Designing a minibinder for a Paulinella ribonuclease P protein

The starting design is a 90-residue minibinder that lays two helices against its target, the protein component of ribonuclease P from Paulinella.

Target: MALSARLRLRGSRCFDYLYQNGRIYHGEWIVLRVALERREYLQNGIRNLPTSLFRCSVVVSTKVSKSSVRRNAIRRLLHQYLQEILLRKSIPPLNPGEKRLGHWLLLSLKPGCSDIDPSLLRQDCLSLFTKAELQL

Starting binder: DIIDIEIDDEDEEEVLRVLDKYAERFFRRMEEIEEEESKEDEEEKKKKKKELAEETILQIDELVEMFGDNDRHRERAEELKERIRKRYRS

In silico complex, binder last:
């Protein structure tokens, strides 16, 4: 499953910013990096779009599995969980004068993971979002 | 399925520049660790160097994976990782 366009984070500048400035939360199998958006790093075509509450990306390196089929399967599974957890039909209202900034999320699978039970991976995502105090 | 809005401003050279940046950061941080006049013993410095190398190598691998199957990115990443391994083991 591919992430919907409004949930997707892309661009090397965005990832560089997350690697350098993101807050890091460690799960059992996932490392979560979180930062507030910096719209100047978005690609030109995206920069004019309305702010999304969340944009995220999932990376599964070859250190997790040499099999591209398996890496893609894990990535698609995490994309499914992210869409279930992060997409909202309505956005909570702001108090007058409040400014809404989106969050950027990068999820990396830890090296040395073997066969991961999908339900445990989902649970790890939920736990990390709680640790990061994301209002879902 | 929602239609992706994809503006491909990313090119090979930008990704290569970011990879180079991460290797340069590693080398700078290695010098900082070696120049510390801290009370840390040599075993603690060795641990810091190893952790820094492993972290940098993983980030390089993740960057290459995020931008798809590109031979130039993989070749540069392998070159940078080899330099990193040699440096921290010296």
């Amino acid at each position: 499953m591919a992430l919907s366009a409004r949930l997707r984070l892309r661009g090397s500048r965005c990832f560089d910013y997350l690697y350098q400035n993101g807050r890091i939360y460690h799960g059992e199998w996932i490392v979560l990096r979180v930062a507030l958006e910096r719209r100047e790093y978005l690609q030109n075509g995206i920069r004019n779009l309305p702010t999304s509450l969340f944009r995220c990306s999932v990376v599964v390196s070859t250190k997790v599995s040499k099999s591209s089929v398996r890496r893609n399967a894990i990535r698609r599974l995490l994309h499914q969980y992210l869409q279930e957890i992060l997409l909202r039909k309505s956005i909570p209202p702001l108090n007058p004068g409040e400014k809404r900034l989106g969050h950027w999320l990068l999820l990396s699978l830890k090296p040395g993971c073997s066969d991961i039970d999908p339900s445990l991976l989902r649970q790890d995502c939920l736990s990390l979002f709680t640790k990061a105090e994301l209002q879902l | 399925d929602i239609i992706d809005i994809e503006i491909d401003d990313e090119d090979e050279e930008e990704v290569l520049r970011v990879l180079d940046k991460y290797a340069e950061r590693f080398f700078r941080r290695m010098e900082e660790i070696e120049e510390e006049e801290s009370k840390e013993d040599e075993e603690e410095k060795k641990k810091k160097k190893k952790e820094l190398a492993e972290e940098t190598i993983l980030q390089i691998d993740e960057l290459v994976e995020m931008f798809g199957d590109n031979d130039r990115h993989r070749e540069r990443a392998e070159e940078l990782k080899e330099r990193i391994r040699k440096r921290y083991r010296s």

The binder's first helix runs along the target helix carrying Ser12, Asp16 and Tyr19. Its second helix covers the target's Phe15, Tyr19 and Val59 and forms salt bridges with Lys63 and Arg71, while its opening loop reaches the target's Arg8 and Arg10. Every structure and outcome here is computed, and none has been measured. Mutations always refer to the binder.

1. Does changing Glu62 to Gln and Phe67 to Ser weaken the hold on the target? Yes, the predicted hold is weaker. Gln62 loses the hydrogen bonds that glutamate makes to the target's Tyr19 and Ser108. Phe67 packs against the target's Gly11, Ser12 and Phe15, whereas the small serine only grazes Ser12. The binder shifts, and either loss could be responsible.

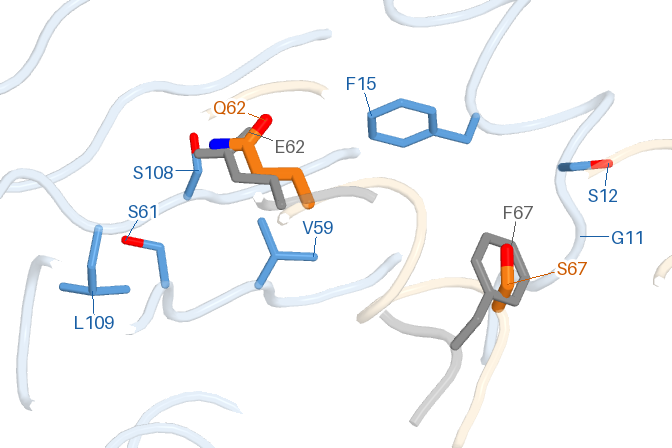
Glu62 to Gln and Phe67 to Ser near the target's Ser12, Phe15, Val59 and Ser108, with old side chains gray, new ones orange and target residues blue. Dashes in these pictures mark polar contacts in a single prediction; the description keeps to bonds found in a majority of the models.

2. Is the effect of Gln59 to Trp with Asp61 to Glu positive, negative or null? Strongly negative, by prediction. In the starting design, Gln59 rests on the target's Tyr19 and Asp61 pairs with its Lys63. Both replacements are larger, but the variant has no reliable pose, so its contacts cannot explain the result.

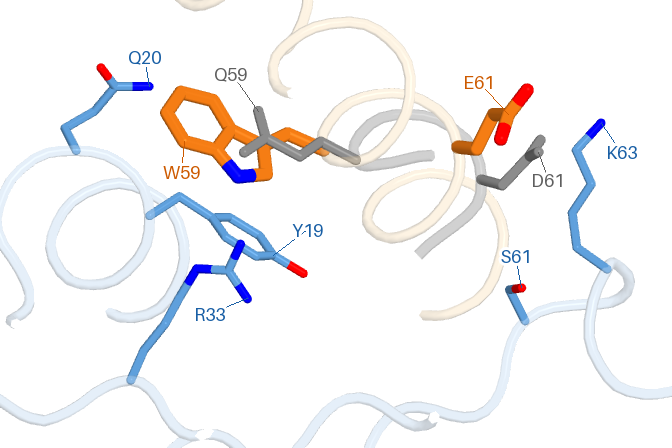
Gln59 to Trp and Asp61 to Glu near the target's Tyr19, Arg33 and Lys63.

3. How does Ile3 to Tyr with Val18 to Ile compare with the starting design? It probably outperforms it by a wide margin. Position 3, in the opening loop, goes from no steady contact to brushing the target's Ala5, Arg8 and Arg10. In the first helix, Ile18 keeps valine's packing on the target's Asp16 and also reaches Ser12, so its extra carbon may fill a gap. Neither mutation is tested alone, and both carry forward into the best design so far.

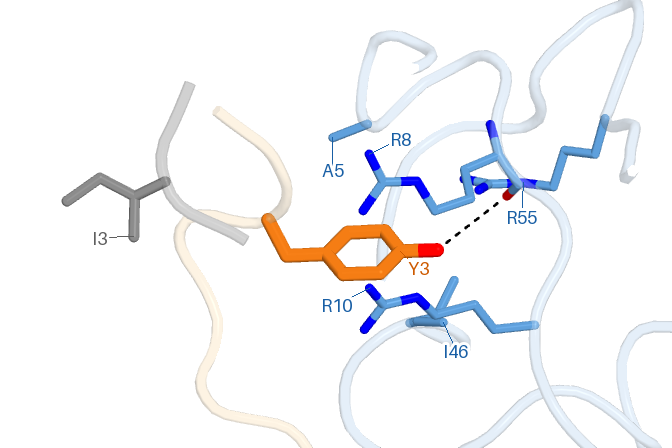
Ile3 to Tyr near the target's Ala5, Arg8 and Arg10, with the old binder laid onto the new pose.

4. Do Tyr3 to Asn and Ile5 to Leu loosen the binder's grip? No, the predicted grip is about the same. Asn3 gives up tyrosine's light contacts, Leu5 leaves the target's Gly45, and the binder's Glu14 loses a salt bridge to the target's Arg13. These contacts appear dispensable, and the design keeps Tyr3 and Ile5.

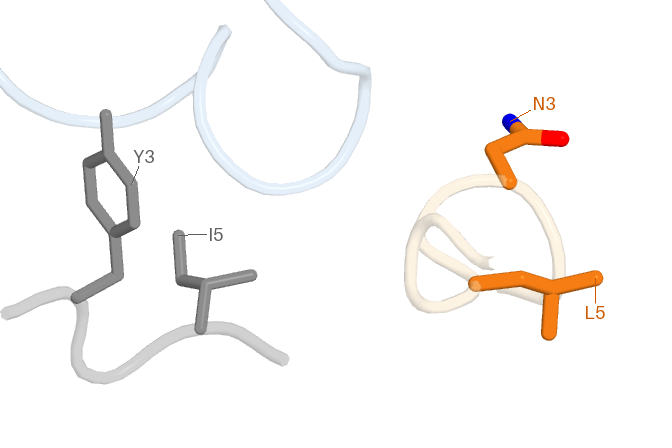
Tyr3 to Asn and Ile5 to Leu, with the old binder laid onto the new pose and no target residue close enough to draw.

5. What do Asp8 to Arg and Glu10 to Asp do to affinity? The computed effect is essentially null, and neither is kept. Position 8 has no steady target contact with either charge, and shortening Glu10 removes only a glancing touch on the target's Arg13.

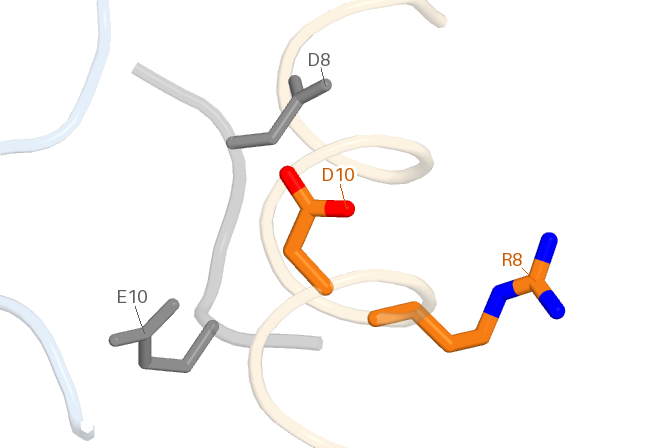
Glu10 to Asp and Asp8 to Arg, with the old binder laid onto the new pose and no target residue within drawing range.

6. How does Glu55 to Tyr with Met66 to Tyr measure up to the best design so far? It probably falls far short. Tyr55 only skims the target's Arg33. Tyr66 keeps methionine's packing on the target's Phe15 and Val59, trades Tyr19 for Ser57, and hydrogen bonds to the backbone of Leu9. The binder's neighboring Phe67, however, loses Phe15. A rigid, polar-tipped ring at 66 may disturb this hydrophobic patch, though Tyr55 could share the blame.

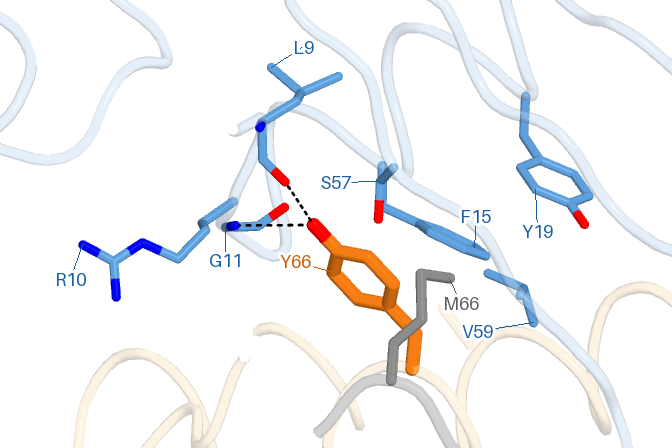
Met66 to Tyr among the target's Leu9, Phe15, Tyr19, Ser57 and Val59.

7. Is the hold reduced by Lys21 to Arg and Gln59 to Met? Yes, it is predicted to weaken. Arg21 preserves the salt bridge to the target's Asp16, and Met59 packs on its Tyr19 as glutamine does. The visible loss lies elsewhere, in the hydrogen bond from the binder's Arg25 to the target's Gln20, which may account for part of the drop.

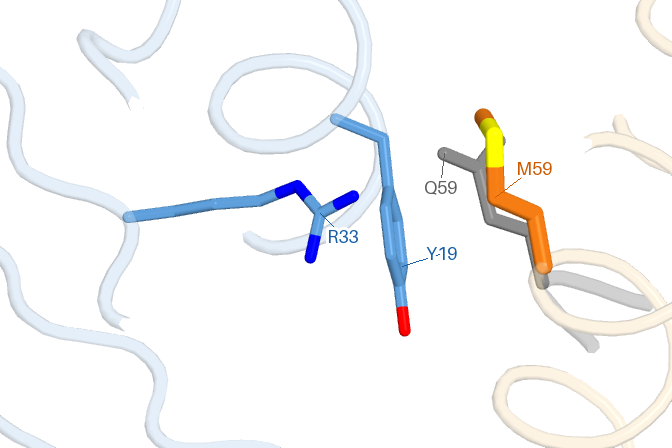
Gln59 to Met beside the target's Tyr19 and Arg33.

8. Do Tyr3 to His and Ile7 to Met raise affinity, lower it or leave it alone? They leave the predicted affinity about where it is, and are not kept. His3 has none of tyrosine's faint contacts, and Met7 grazes the target's Gln43 just as isoleucine does. With Tyr3 again replaceable, Ile18 looks the likelier source of the gain in variant 3, although this is an inference.

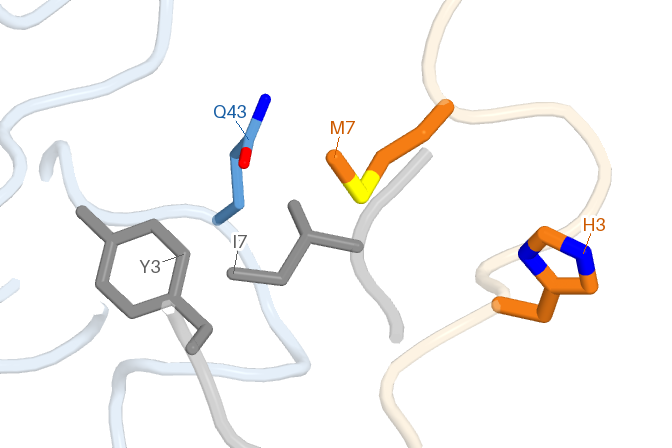
Tyr3 to His and Ile7 to Met with the target's Gln43, the old binder laid onto the new pose.

9. How does Glu10 to Leu with Asp61 to Arg fare against the best design so far? It probably does far worse, and no dependable pose emerges. Glu10 only brushes the target's Arg13, while Asp61 forms a salt bridge with its Lys63. A positive arginine facing that lysine could repel it, but the loss of the acid at position 10 may also matter.

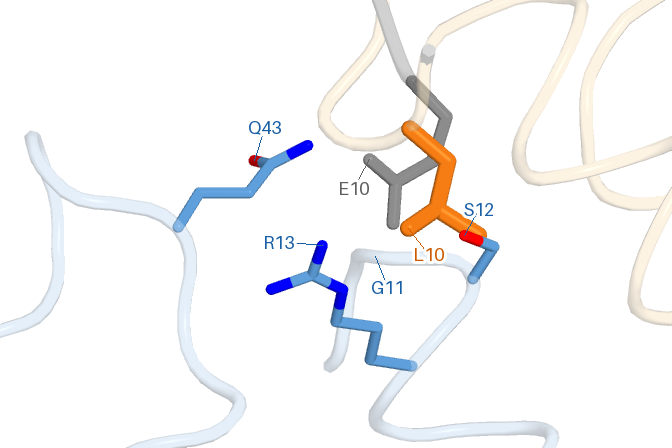
Glu10 to Leu near the target's Ser12, Arg13 and Gln43, with the variant laid onto the earlier design's pose.

10. Does the binder hold less firmly with Glu14 to Gln and Asp61 to Glu? No, the modelled hold barely changes, and neither mutation is adopted. Neutral Gln14 loses the salt bridge to the target's Arg13, while Glu61 keeps the one to Lys63 and adds packing against it. Either acid seems to suit position 61, which casts suspicion on Trp59 in variant 2.

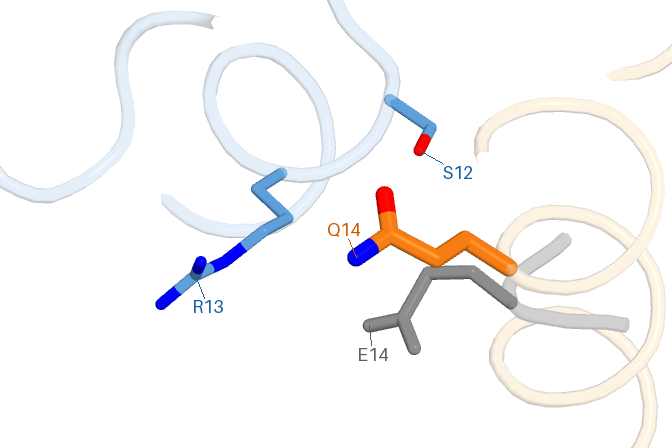
Glu14 to Gln beside the target's Ser12 and Arg13.

11. Which way do Arg17 to Glu and Asp61 to Asn move affinity? Sharply downward, in the prediction. Position 17 has no steady target contact before or after. Asn61 is about the size of aspartate but uncharged, and its salt bridge to the target's Lys63 fades to a light touch. The binder's Leu58 also leaves the target's Pro111. Together with variants 9 and 10, this suggests that position 61 needs a negative charge.

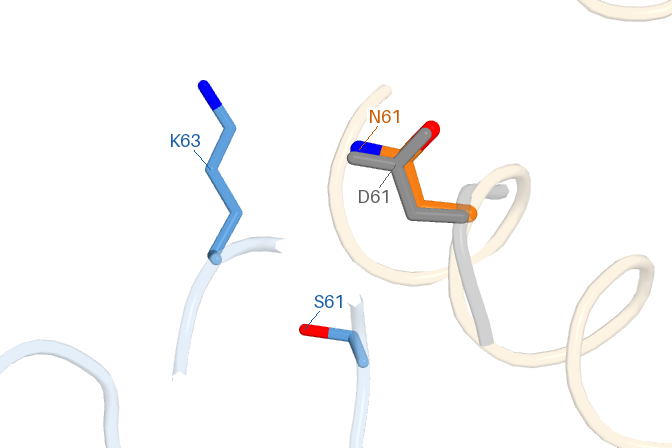
Asp61 to Asn beside the target's Ser61 and Lys63.

12. Where does Asp1 to Ser with Met66 to Leu stand against the best design so far? It probably outperforms it. Ser1 drops a faint contact with the target's Arg8. Leu66 packs on the target's Phe15 and Val59 but no longer on Tyr19. A compact, less flexible hydrophobic side chain may fit here better than methionine or tyrosine, though the two mutations are not separated. Both join the best design so far.

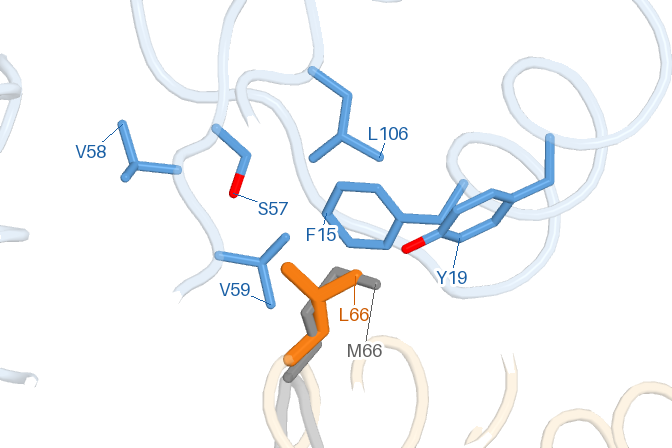
Met66 to Leu among the target's Phe15, Tyr19, Val59 and Leu106.

13. Do Arg25 to Lys and Gln59 to Trp cost the binder any of its hold? Yes, the expected hold is reduced. Lys25 still hydrogen bonds to the target's Gln20, and Trp59 still packs on its Tyr19, so the contacts leave the decline unexplained.

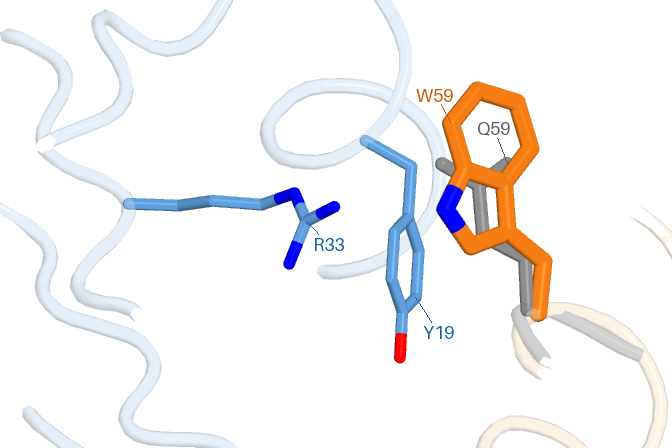
Gln59 to Trp beside the target's Tyr19 and Arg33.

14. Is Tyr22 to Leu with Arg25 to Asp good, bad or neutral for affinity? Bad, as computed. Tyr22 hydrogen bonds to the target's Asp16 and packs on Asp16 and Tyr19, whereas leucine, with no ring or hydroxyl, merely skims Gln20. The short Asp25 loses the hydrogen bond to Gln20, and the binder's Asp11 loses one to the target's Ser12 backbone. The first helix probably suffers from this thinner polar network.

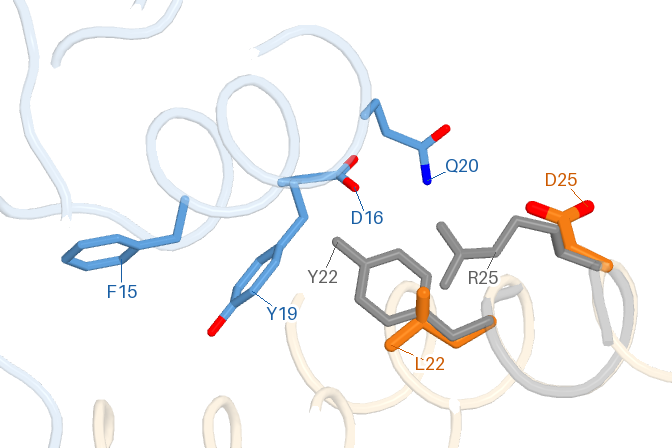
Tyr22 to Leu and Arg25 to Asp near the target's Asp16, Tyr19 and Gln20.

15. How does Ile2 to Tyr with Leu63 to Met compare with the best design so far? It probably matches it. Tyr2 gains packing on the target's Arg75, and Met63 settles onto its Phe15 and Tyr19, which leucine only grazes. The added contact brings no clear predicted benefit, and neither mutation is kept.

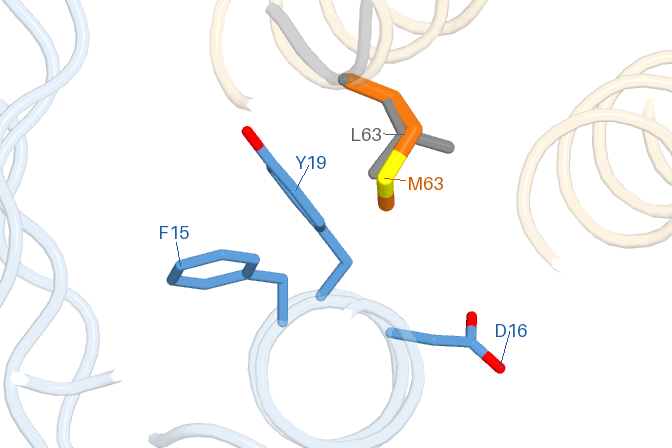
Leu63 to Met near the target's Phe15, Asp16 and Tyr19.

16. Does the hold weaken with Gln59 to Asp and Glu62 to Tyr? Yes, it is predicted to weaken greatly, and the variant has no trustworthy pose. Gln59 packs on the target's Tyr19, and Glu62 hydrogen bonds to Tyr19 and Ser108 while resting on Val59. A bulky ring is unlikely to reproduce those bonds, and the shorter, charged Asp59 may add to the loss.

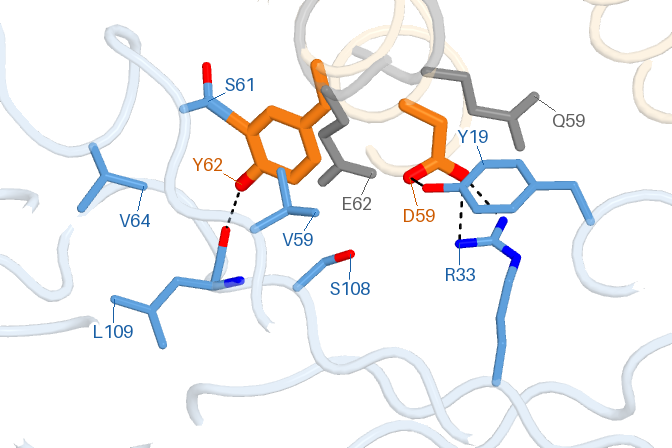
Glu62 to Tyr and Gln59 to Asp near the target's Tyr19, Val59 and Ser108.

The best design overall is variant 12, which combines Asp1 to Ser, Ile3 to Tyr, Val18 to Ile and Met66 to Leu. It is predicted to bind far better than the starting design, with a confidently modelled interface.

Final binder: SIYDIEIDDEDEEEVLRILDKYAERFFRRMEEIEEEESKEDEEEKKKKKKELAEETILQIDELVELFGDNDRHRERAEELKERIRKRYRS

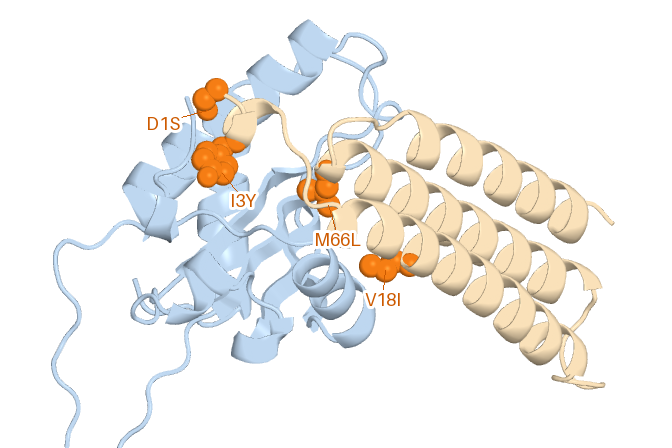
The final complex, with the target pale blue, the binder pale orange and side chains that differ from the start as orange spheres.

What does this target want from a binder? On the second helix, the predictions favor leucine at 66 and phenylalanine at 67 over the target's Phe15, with Leu66 also covering Val59. They favor an acid at 61 facing the target's Lys63, glutamate at 62 bonding to its Tyr19 and Ser108, and glutamine at 59 against Tyr19. On the first helix, they favor Ile18, Lys21 and Tyr22 around the target's Asp16, and Arg25 reaching its Gln20.

The predictions argue against a neutral or positive residue at 61, tyrosine at 62 or 66, serine at 67, and Trp, Met or Asp at 59. Each of these comes paired with another mutation, so the individual preferences are inferred. The opening loop tolerates many substitutions, and extra contacts alone do not ensure better predicted binding.